The starting design is a 72-residue minibinder aimed at a bacterial peptidoglycan recognition protein family domain-containing protein. All structures and binding effects described here come from computational prediction, and none is an experimental result.

Target: MRIINLIVVHCSATRGDSTLSPEALDLMHRRRGFNGTGYHYYIRKDGTLYLTRPLERIGAHVKGFNAHSIGICYEGGLDCRGRPADTRTPAQRSTLRLLVGQLQERFPGCRVCGHRDLSPDLNGNGEIEPEEWIKQCPCFDVAKEFKEFGEFPAQTESTEEHRVTQQIKETERR

Starting design: QYLKFKANPADITLALALSEAGLGGEETVSELREVWRRGKGKPEALEKFLKKFMSPKDAKEFVDYFAENIAQ

Structure prediction before any mutation:
């Protein structure tokens, strides 16, 4: 197994009234020159989890960070007017939390962030993707929502207050 | 076709075991269905195939899942 130290959450940039099947997602990636979908996991609006790329394969979802990361994409990210929004259904929120939690168990110390949390300087691919989208995807604050997965427990707050964090903010800030 | 799983802890655990075993992506369902077909719908052939990649426990759990949710 390749070394995994990062989970990156994406959205499909589709509206709530539209759908994007795993097959259609795969075709979109192939048309851009990828060998299949660049994400390892895809979560549809009903919460169904699809395995879209084996974990030992390096993803194609964020330039500069693919080698040691897992890409998770949820179907959505645009409201009914095509504007960036957290469109996750309750089922998608549940699946994402279960998936991230179990991935953290299998890869201890793995950090979790959204696509937009990775610097725009990493968009060196020169592709057609809008610079504004990199600032919005996945249209919710992943780091805040999954904060407990990457903190050192140093102070008392709740029942998990004294947990020892194995990693803290370090070299993965790029 | 892609392997798919429902939003519950047991199914997600199984999905991750398969991911780590190098399964997933477009061709995986077709490959597994062919093994199932050659085994005449009996679980032993698929279980033997999966044991090349995963623990006997995980293989048996996935065969049960496959029989219920994917073998149509």
């Amino acid at each position: 197994m390749r070394i995994i130290n990062l989970i990156v959450v994406h959205c499909s940039a589709t509206r709530g009234d539209s759908t994007l099947s795993p097959e259609a997602l795969d075709l979109m990636h192939r048309r851009r020159g990828f060998n299949g979908t660049g994400y390892h996991y895809y979560i549809r609006k009903d919460g169904t989890l699809y395995l879209t790329r084996p974990l030992e394969r390096i993803g194609a979802h964020v330039k500069g960070f693919n080698a040691h990361s897992i890409g998770i994409c949820y179907e959505g990210g645009l409201d009914c007017r095509g504007r960036p929004a957290d469109t996750r259904t309750p089922a998608q929120r549940s699946t994402l939390r279960l998936l991230v939690g179990q991935l953290q168990e299998r890869f201890p110390g793995c950090r979790v962030c959204g696509h937009r949390d990775l610097s725009p300087d990493l968009n060196g691919n020169g592709e057609i993707e809008p610079e504004e989208w990199i600032k919005q995807c996945p249209c919710f604050d992943v780091a805040k929502e999954f904060k407990e997965f990457g903190e050192f427990p140093a102070q008392t707050e709740s029942t998990e207050e004294h947990r020892v964090t194995q990693q803290i903010k370090e070299t993965e800030r790029r | 076709q892609y392997l798919k799983f429902k939003a519950n802890p047991a199914d997600i655990t199984l999905a991750l075991a398969l991911s780590e075993a190098g399964l997933g992506g477009e061709e995986t369902v077709s490959e597994l269905r062919e093994v199932w077909r050659r085994g005449k719908g009996k679980p032993e052939a698929l279980e033997k195939f999966l044991k090349k990649f995963m623990s006997p426990k995980d293989a048996k759990e996935f065969v049960d899942y496959f029989a219920e949710n994917i073998a149509q």

The binder's N-terminal loop runs along a target strand, with binder Leu3 and Phe5 making backbone hydrogen bonds to target Leu51 and Leu49. Its first helix sets Pro9, Ile12 and Leu16 against a largely leucine surface around target Leu98, Leu99 and Gln102, while binder Glu20 forms a salt bridge with target Arg106. Each step edits the current lead, the best design so far, and is compared with it.

## Step 1: positions 2 and 17

Changing tyrosine 2 to arginine and alanine 17 to valine is predicted to weaken binding. Binder Tyr2 rests against target Pro22, Glu23 and Thr52 and hydrogen-bonds to Asp26. Arginine gains a salt bridge with Asp26 and still contacts Thr52, but leaves Pro22 and Glu23. In the first helix, Ala17 grazes target Arg106, whereas valine has no steady partner. Binder Gly25 also loses its backbone hydrogen bond to target Leu51. The salt bridge may not repay these losses, though either edit could be responsible.

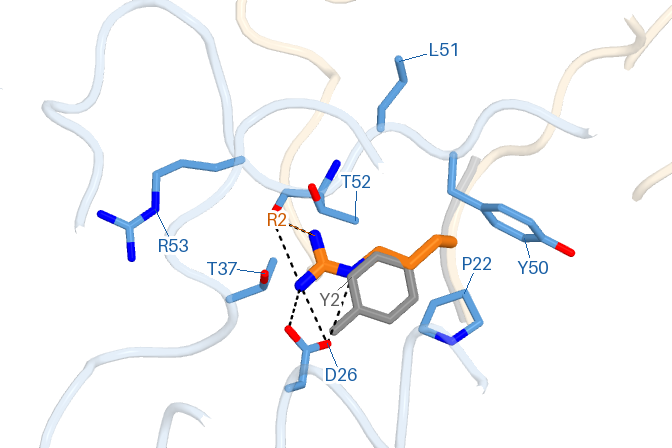
Tyrosine 2 to arginine near target Pro22, Asp26 and Thr52, with the old side chain in gray, the new one in orange and target residues in blue. Only one of the repeated predictions is pictured each time, with dashes for its possible hydrogen bonds; the discussion ignores those that don't recur across predictions.

## Step 2: positions 8 and 19

Asparagine 8 to glutamine, together with serine 19 to phenylalanine, comes out far behind in the prediction. In the lead, binder Asn8 only brushes target Leu98, while Ser19 hydrogen-bonds to target Tyr41 and sits against Leu55. The variant has no reliable placement on the target. Phenylalanine cannot make that hydrogen bond and may be too bulky, but its effect is not isolated.

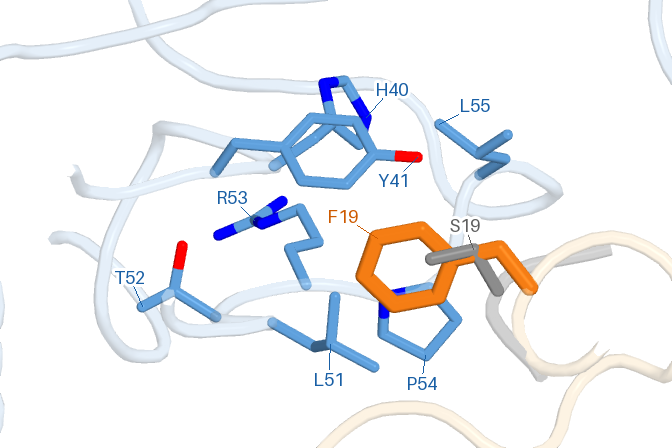
Serine 19 to phenylalanine, with target Tyr41, Leu51 and Leu55.

## Step 3: positions 9 and 17

Proline 9 to phenylalanine with alanine 17 to tryptophan is predicted to be very harmful. Binder Pro9 lies against target Leu98, and its backbone hydrogen-bonds to Gln102. Proline suits the start of a helix, and both edits add large rings close to the target. Either could disrupt the fit, and no convincing bound arrangement emerges to distinguish them.

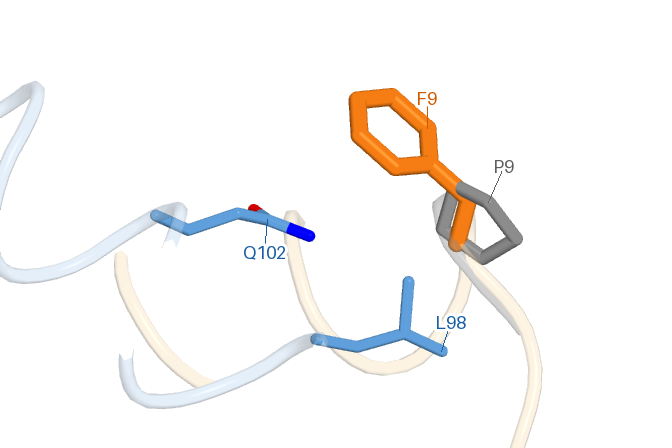
Proline 9 to phenylalanine beside target Leu98 and Gln102.

## Step 4: positions 16 and 26

With leucine 16 to glutamate and glutamate 26 to lysine, predicted binding weakens sharply. Binder Leu16 contacts target Tyr41, Leu99, Gln102, Leu103 and Arg106, and glutamate retains only Leu103. Binder Pro9 and Thr13 lose their backbone hydrogen bonds to Gln102, and Ser19 no longer packs against Tyr41.

Binder position 26, in a loop, simply trades partners: glutamate pairs with target Arg30 near the like-charged Asp26, while lysine pairs with Asp26 near Arg30. Placing a charge among leucines at position 16 seems the likelier cost, although the edits are not separated.

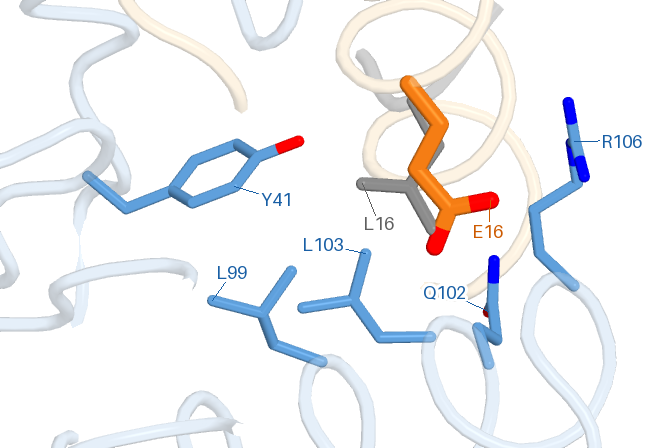
Leucine 16 to glutamate among target Tyr41, Leu99, Gln102, Leu103 and Arg106.

## Step 5: position 4

Lysine 4 to valine comes out behind in the prediction. Both side chains lie against Thr48 and Tyr50 on the target strand, and the only contact lost is between binder Leu16 and target Tyr41. Lysine's long aliphatic stem may cover this surface better, but the contacts offer no clear explanation.

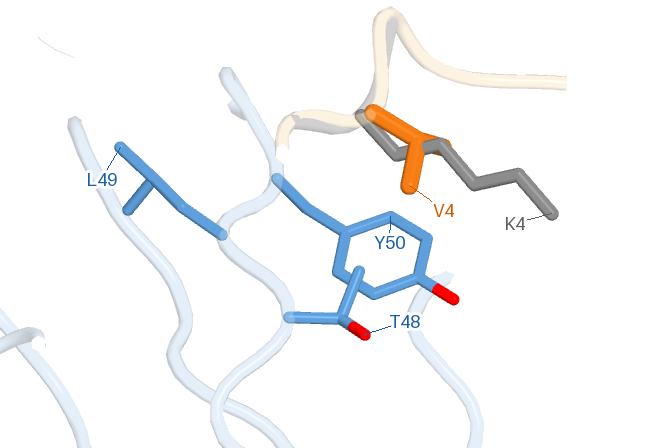
Lysine 4 to valine beside target Thr48, Leu49 and Tyr50.

## Step 6: position 31

Glutamate 31 to leucine is predicted to be harmless, with no real gain. This position in the binder's second helix has no steady target contact before or after, which probably explains the indifference. The starting design remains the current lead.

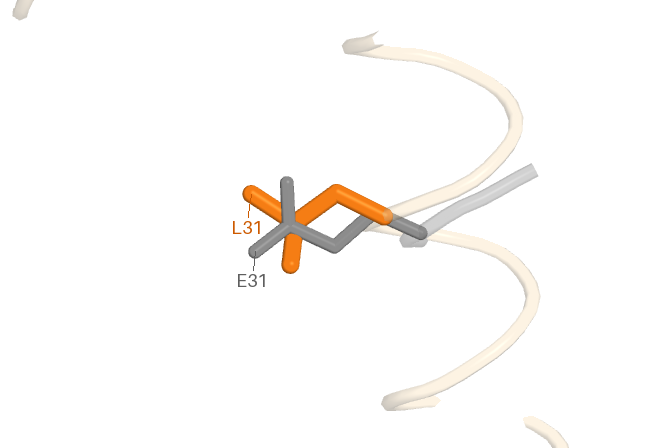
Glutamate 31 to leucine, with no target residue close enough to draw.

## Step 7: positions 12 and 15

The pairing of isoleucine 12 to serine and alanine 15 to tryptophan is predicted to weaken binding greatly. Binder Ile12 nestles among target Leu49, Leu98, Leu99 and Gln102, and Ala15 lightly touches Leu49 and Leu51. The variant finds no dependable docking position. Serine may leave a hydrophobic hollow unfilled, tryptophan may crowd the strand, or both.

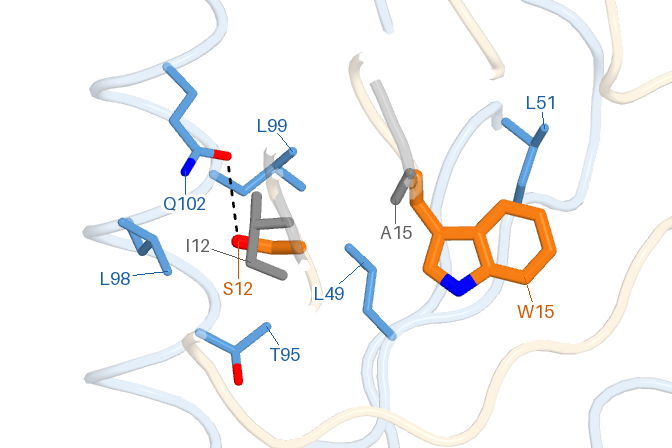
Isoleucine 12 to serine and alanine 15 to tryptophan, with target Leu49, Leu51, Leu98, Leu99 and Gln102.

## Step 8: positions 2 and 23

Tyrosine 2 to tryptophan plus leucine 23 to asparagine falls far behind in the prediction, and the complex becomes uncertain. Tryptophan lacks the tyrosine's hydroxyl, a natural partner for target Asp26. Binder Leu23 only skims target Leu51 and Pro54, but might help support its own loop. The blame cannot be divided.

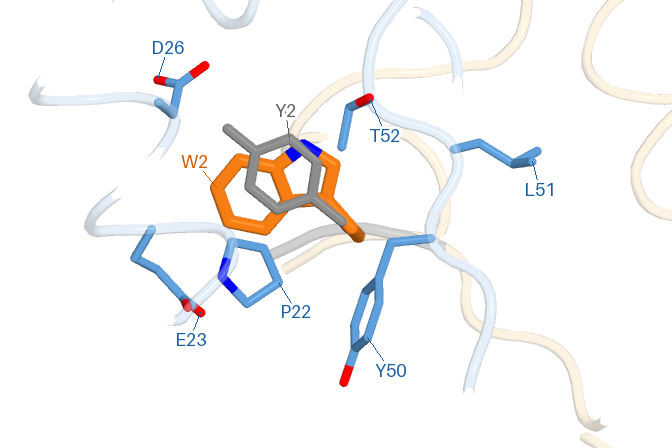
Tyrosine 2 to tryptophan near target Pro22, Glu23, Asp26 and Thr52.

## Step 9: position 25

Glycine 25 to asparagine is predicted to be harmful. The glycine's backbone hydrogen bond to target Leu51 gives way to faint contact with Leu51, Thr52 and Pro54. Binder Leu3 loses both its hydrogen bond and its packing with Leu51, and Tyr2 gains contact with target Tyr50 but loses its bond to Asp26. Adding a side chain here appears to disturb the neighboring strand pairing.

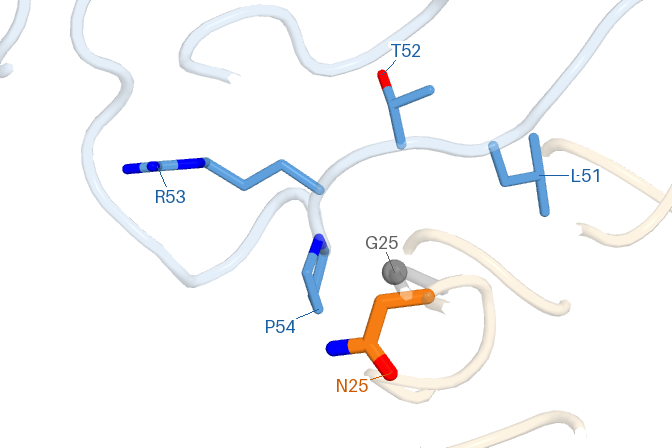
Glycine 25 to asparagine beside target Leu51, Thr52 and Pro54.

## Step 10: position 19

Serine 19 to lysine is predicted to be severely harmful, leaving no trustworthy bound arrangement. Serine fits against target Tyr41 and Leu55, where a long, charged side chain may lack room. Together with the phenylalanine of step 2, this suggests a site for a small residue.

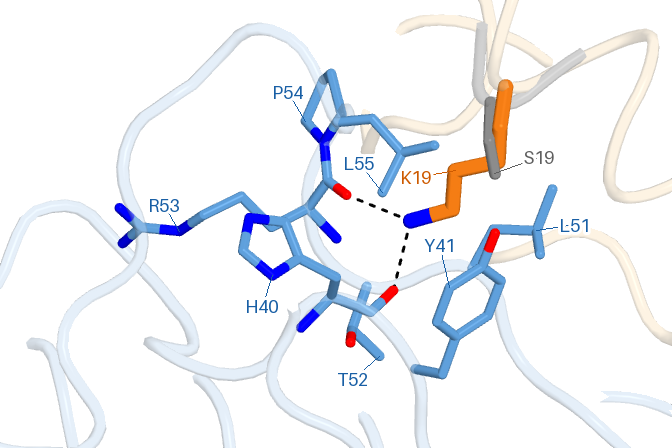
Serine 19 to lysine, with target Tyr41, Leu51 and Leu55.

## Step 11: position 5

Phenylalanine 5 to aspartate weakens predicted binding drastically. Binder Phe5 pairs its backbone with target Leu49 and lays its ring on Leu51, whereas the variant cannot be placed with confidence. Aspartate puts a charge by a nonpolar surface and is a poor strand former, so both interactions may suffer.

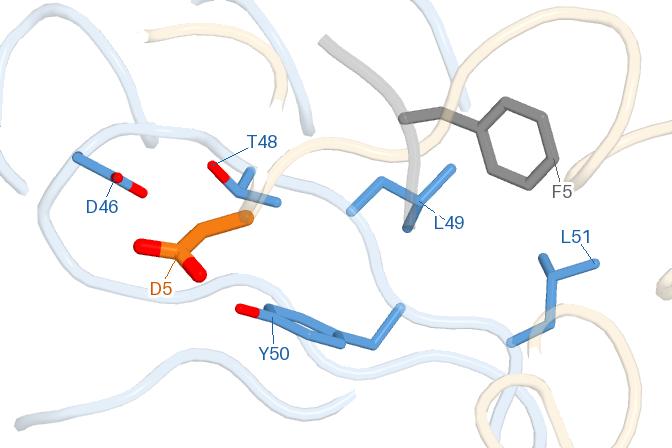
Phenylalanine 5 to aspartate, overlaid on the earlier design's pose, near target Leu49, Tyr50 and Leu51.

## Step 12: position 53

Phenylalanine 53 to histidine is predicted to be helpful, and this variant becomes the current lead. Neither residue, in the binder's third helix, makes steady contact with the target. The contacts do not explain the gain, which could reflect a change within the binder's own fold.

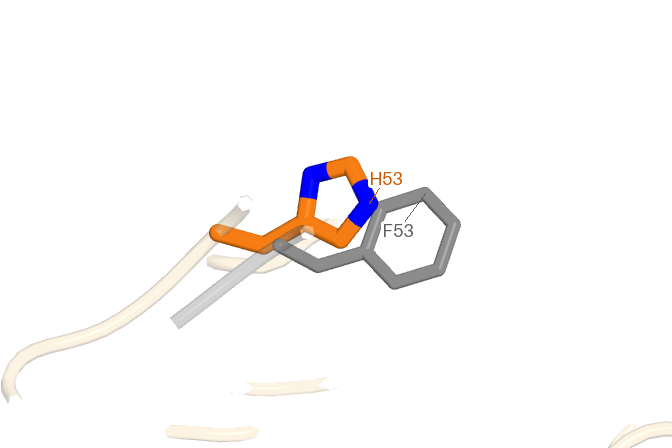
Phenylalanine 53 to histidine, with no target residue within drawing range.

## Step 13: position 24

Glycine 24 to glutamine comes out far behind the His53 lead in the prediction. The loop glycine just grazes target Leu51 and Pro54, while glutamine packs against both and against Arg53, hydrogen-bonding to the Arg53 backbone. Binder Tyr2 gains contact with target Tyr50, but Pro9 and Thr13 lose their backbone hydrogen bonds to Gln102. The new contacts may come at the price of shifting the helix.

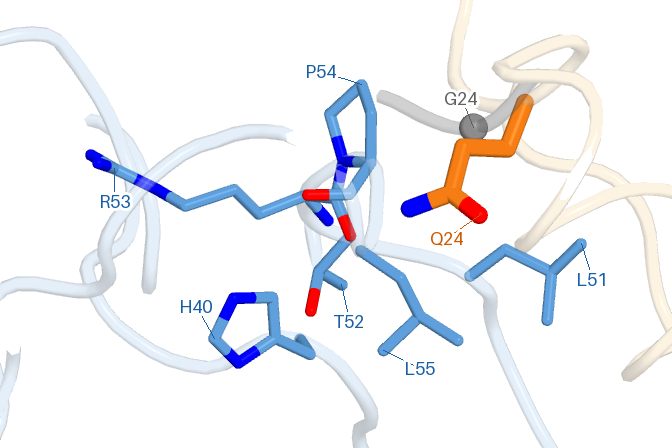
Glycine 24 to glutamine beside target Leu51, Arg53 and Pro54.

## Step 14: positions 16 and 24

Leucine 16 to threonine, combined with glycine 24 to glutamine, is predicted to strengthen binding, and both edits join His53 in the current lead. Binder Leu16 had packed against target Tyr41, Gln102 and Leu103, while threonine only brushes Tyr41, Leu51, Leu55 and Arg106. Gln24 now has no steady target contact. Binder Phe5 reaches target Tyr41, and Tyr2 exchanges packing on Glu23 for Asp26 and Thr37.

The backbone bonds to Gln102 vanish here too, so their loss alone cannot explain step 13. The two variants differ only at position 16, which shows that threonine helps in the prediction when Gln24 is present. A smaller, uncharged residue may let the binder settle differently, but threonine is untested alone.

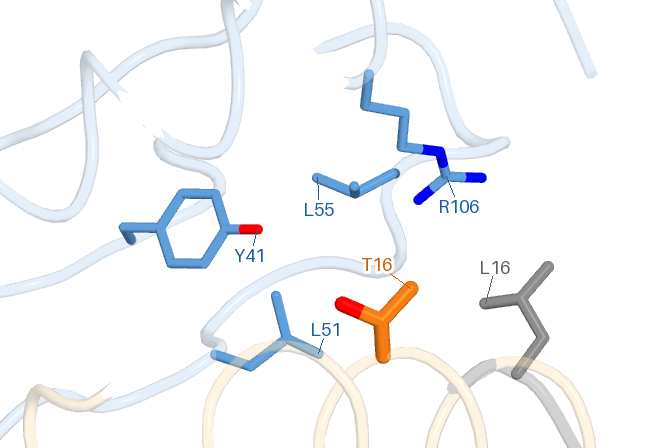
Leucine 16 to threonine, with the old binder overlaid on the new pose, near target Tyr41, Leu51, Leu55 and Arg106.

## Step 15: position 8

Asparagine 8 to arginine is predicted to weaken binding heavily, and the lead stays unchanged. Binder Asn8 makes only glancing contact with target Leu98, yet the variant has no reliable docked structure. Asparagine often caps the start of a helix, a role that neither arginine nor the glutamine of step 2 fills well, though this is only an inference.

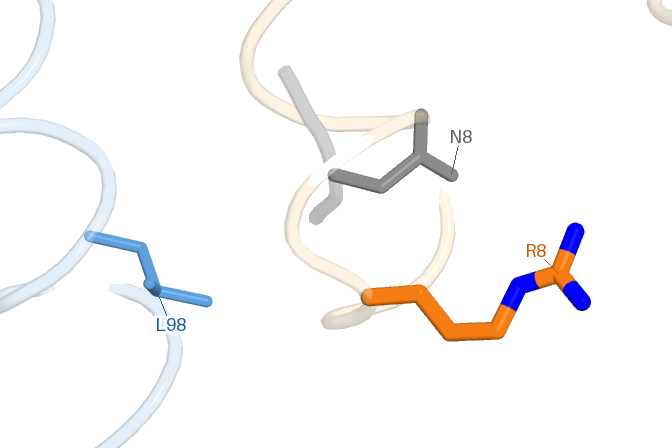
Asparagine 8 to arginine near target Leu98.

## The resulting design

The best design carries leucine 16 to threonine, glycine 24 to glutamine and phenylalanine 53 to histidine. It comes out far ahead of the start in the prediction, with a confidently modelled interface.

Final design: QYLKFKANPADITLATALSEAGLQGEETVSELREVWRRGKGKPEALEKFLKKHMSPKDAKEFVDYFAENIAQ

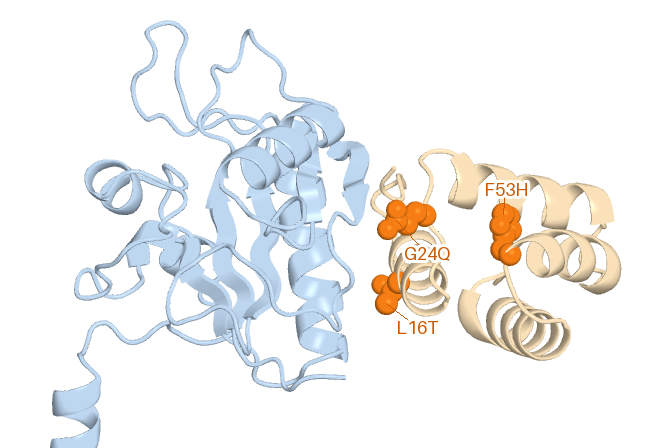
The final complex, with the target in pale blue, the binder in pale orange and side chains that differ from the start as orange spheres.

## What this target wants

The predictions favor a binder whose Leu3 and Phe5 pair with the backbone of target Leu51 and Leu49, with an aromatic ring at position 5 reaching Tyr41. They favor keeping binder Lys4 over target Thr48 and Tyr50, and Tyr2 for packing and a hydrogen bond to target Asp26. Along the helix, binder Pro9 and Ile12 supply nonpolar cover around target Leu98, and Glu20 supplies an acidic partner for Arg106.

The favored designs also keep Asn8, a small Ser19 and Gly25, and take His53 for reasons the interface does not reveal. Gln24 is favored only alongside Thr16. The predictions argue against aspartate at position 5, long side chains at 8 and 19 and, less certainly, a charge at 16, a small polar residue at 12 or large rings at 9, 15 and 17.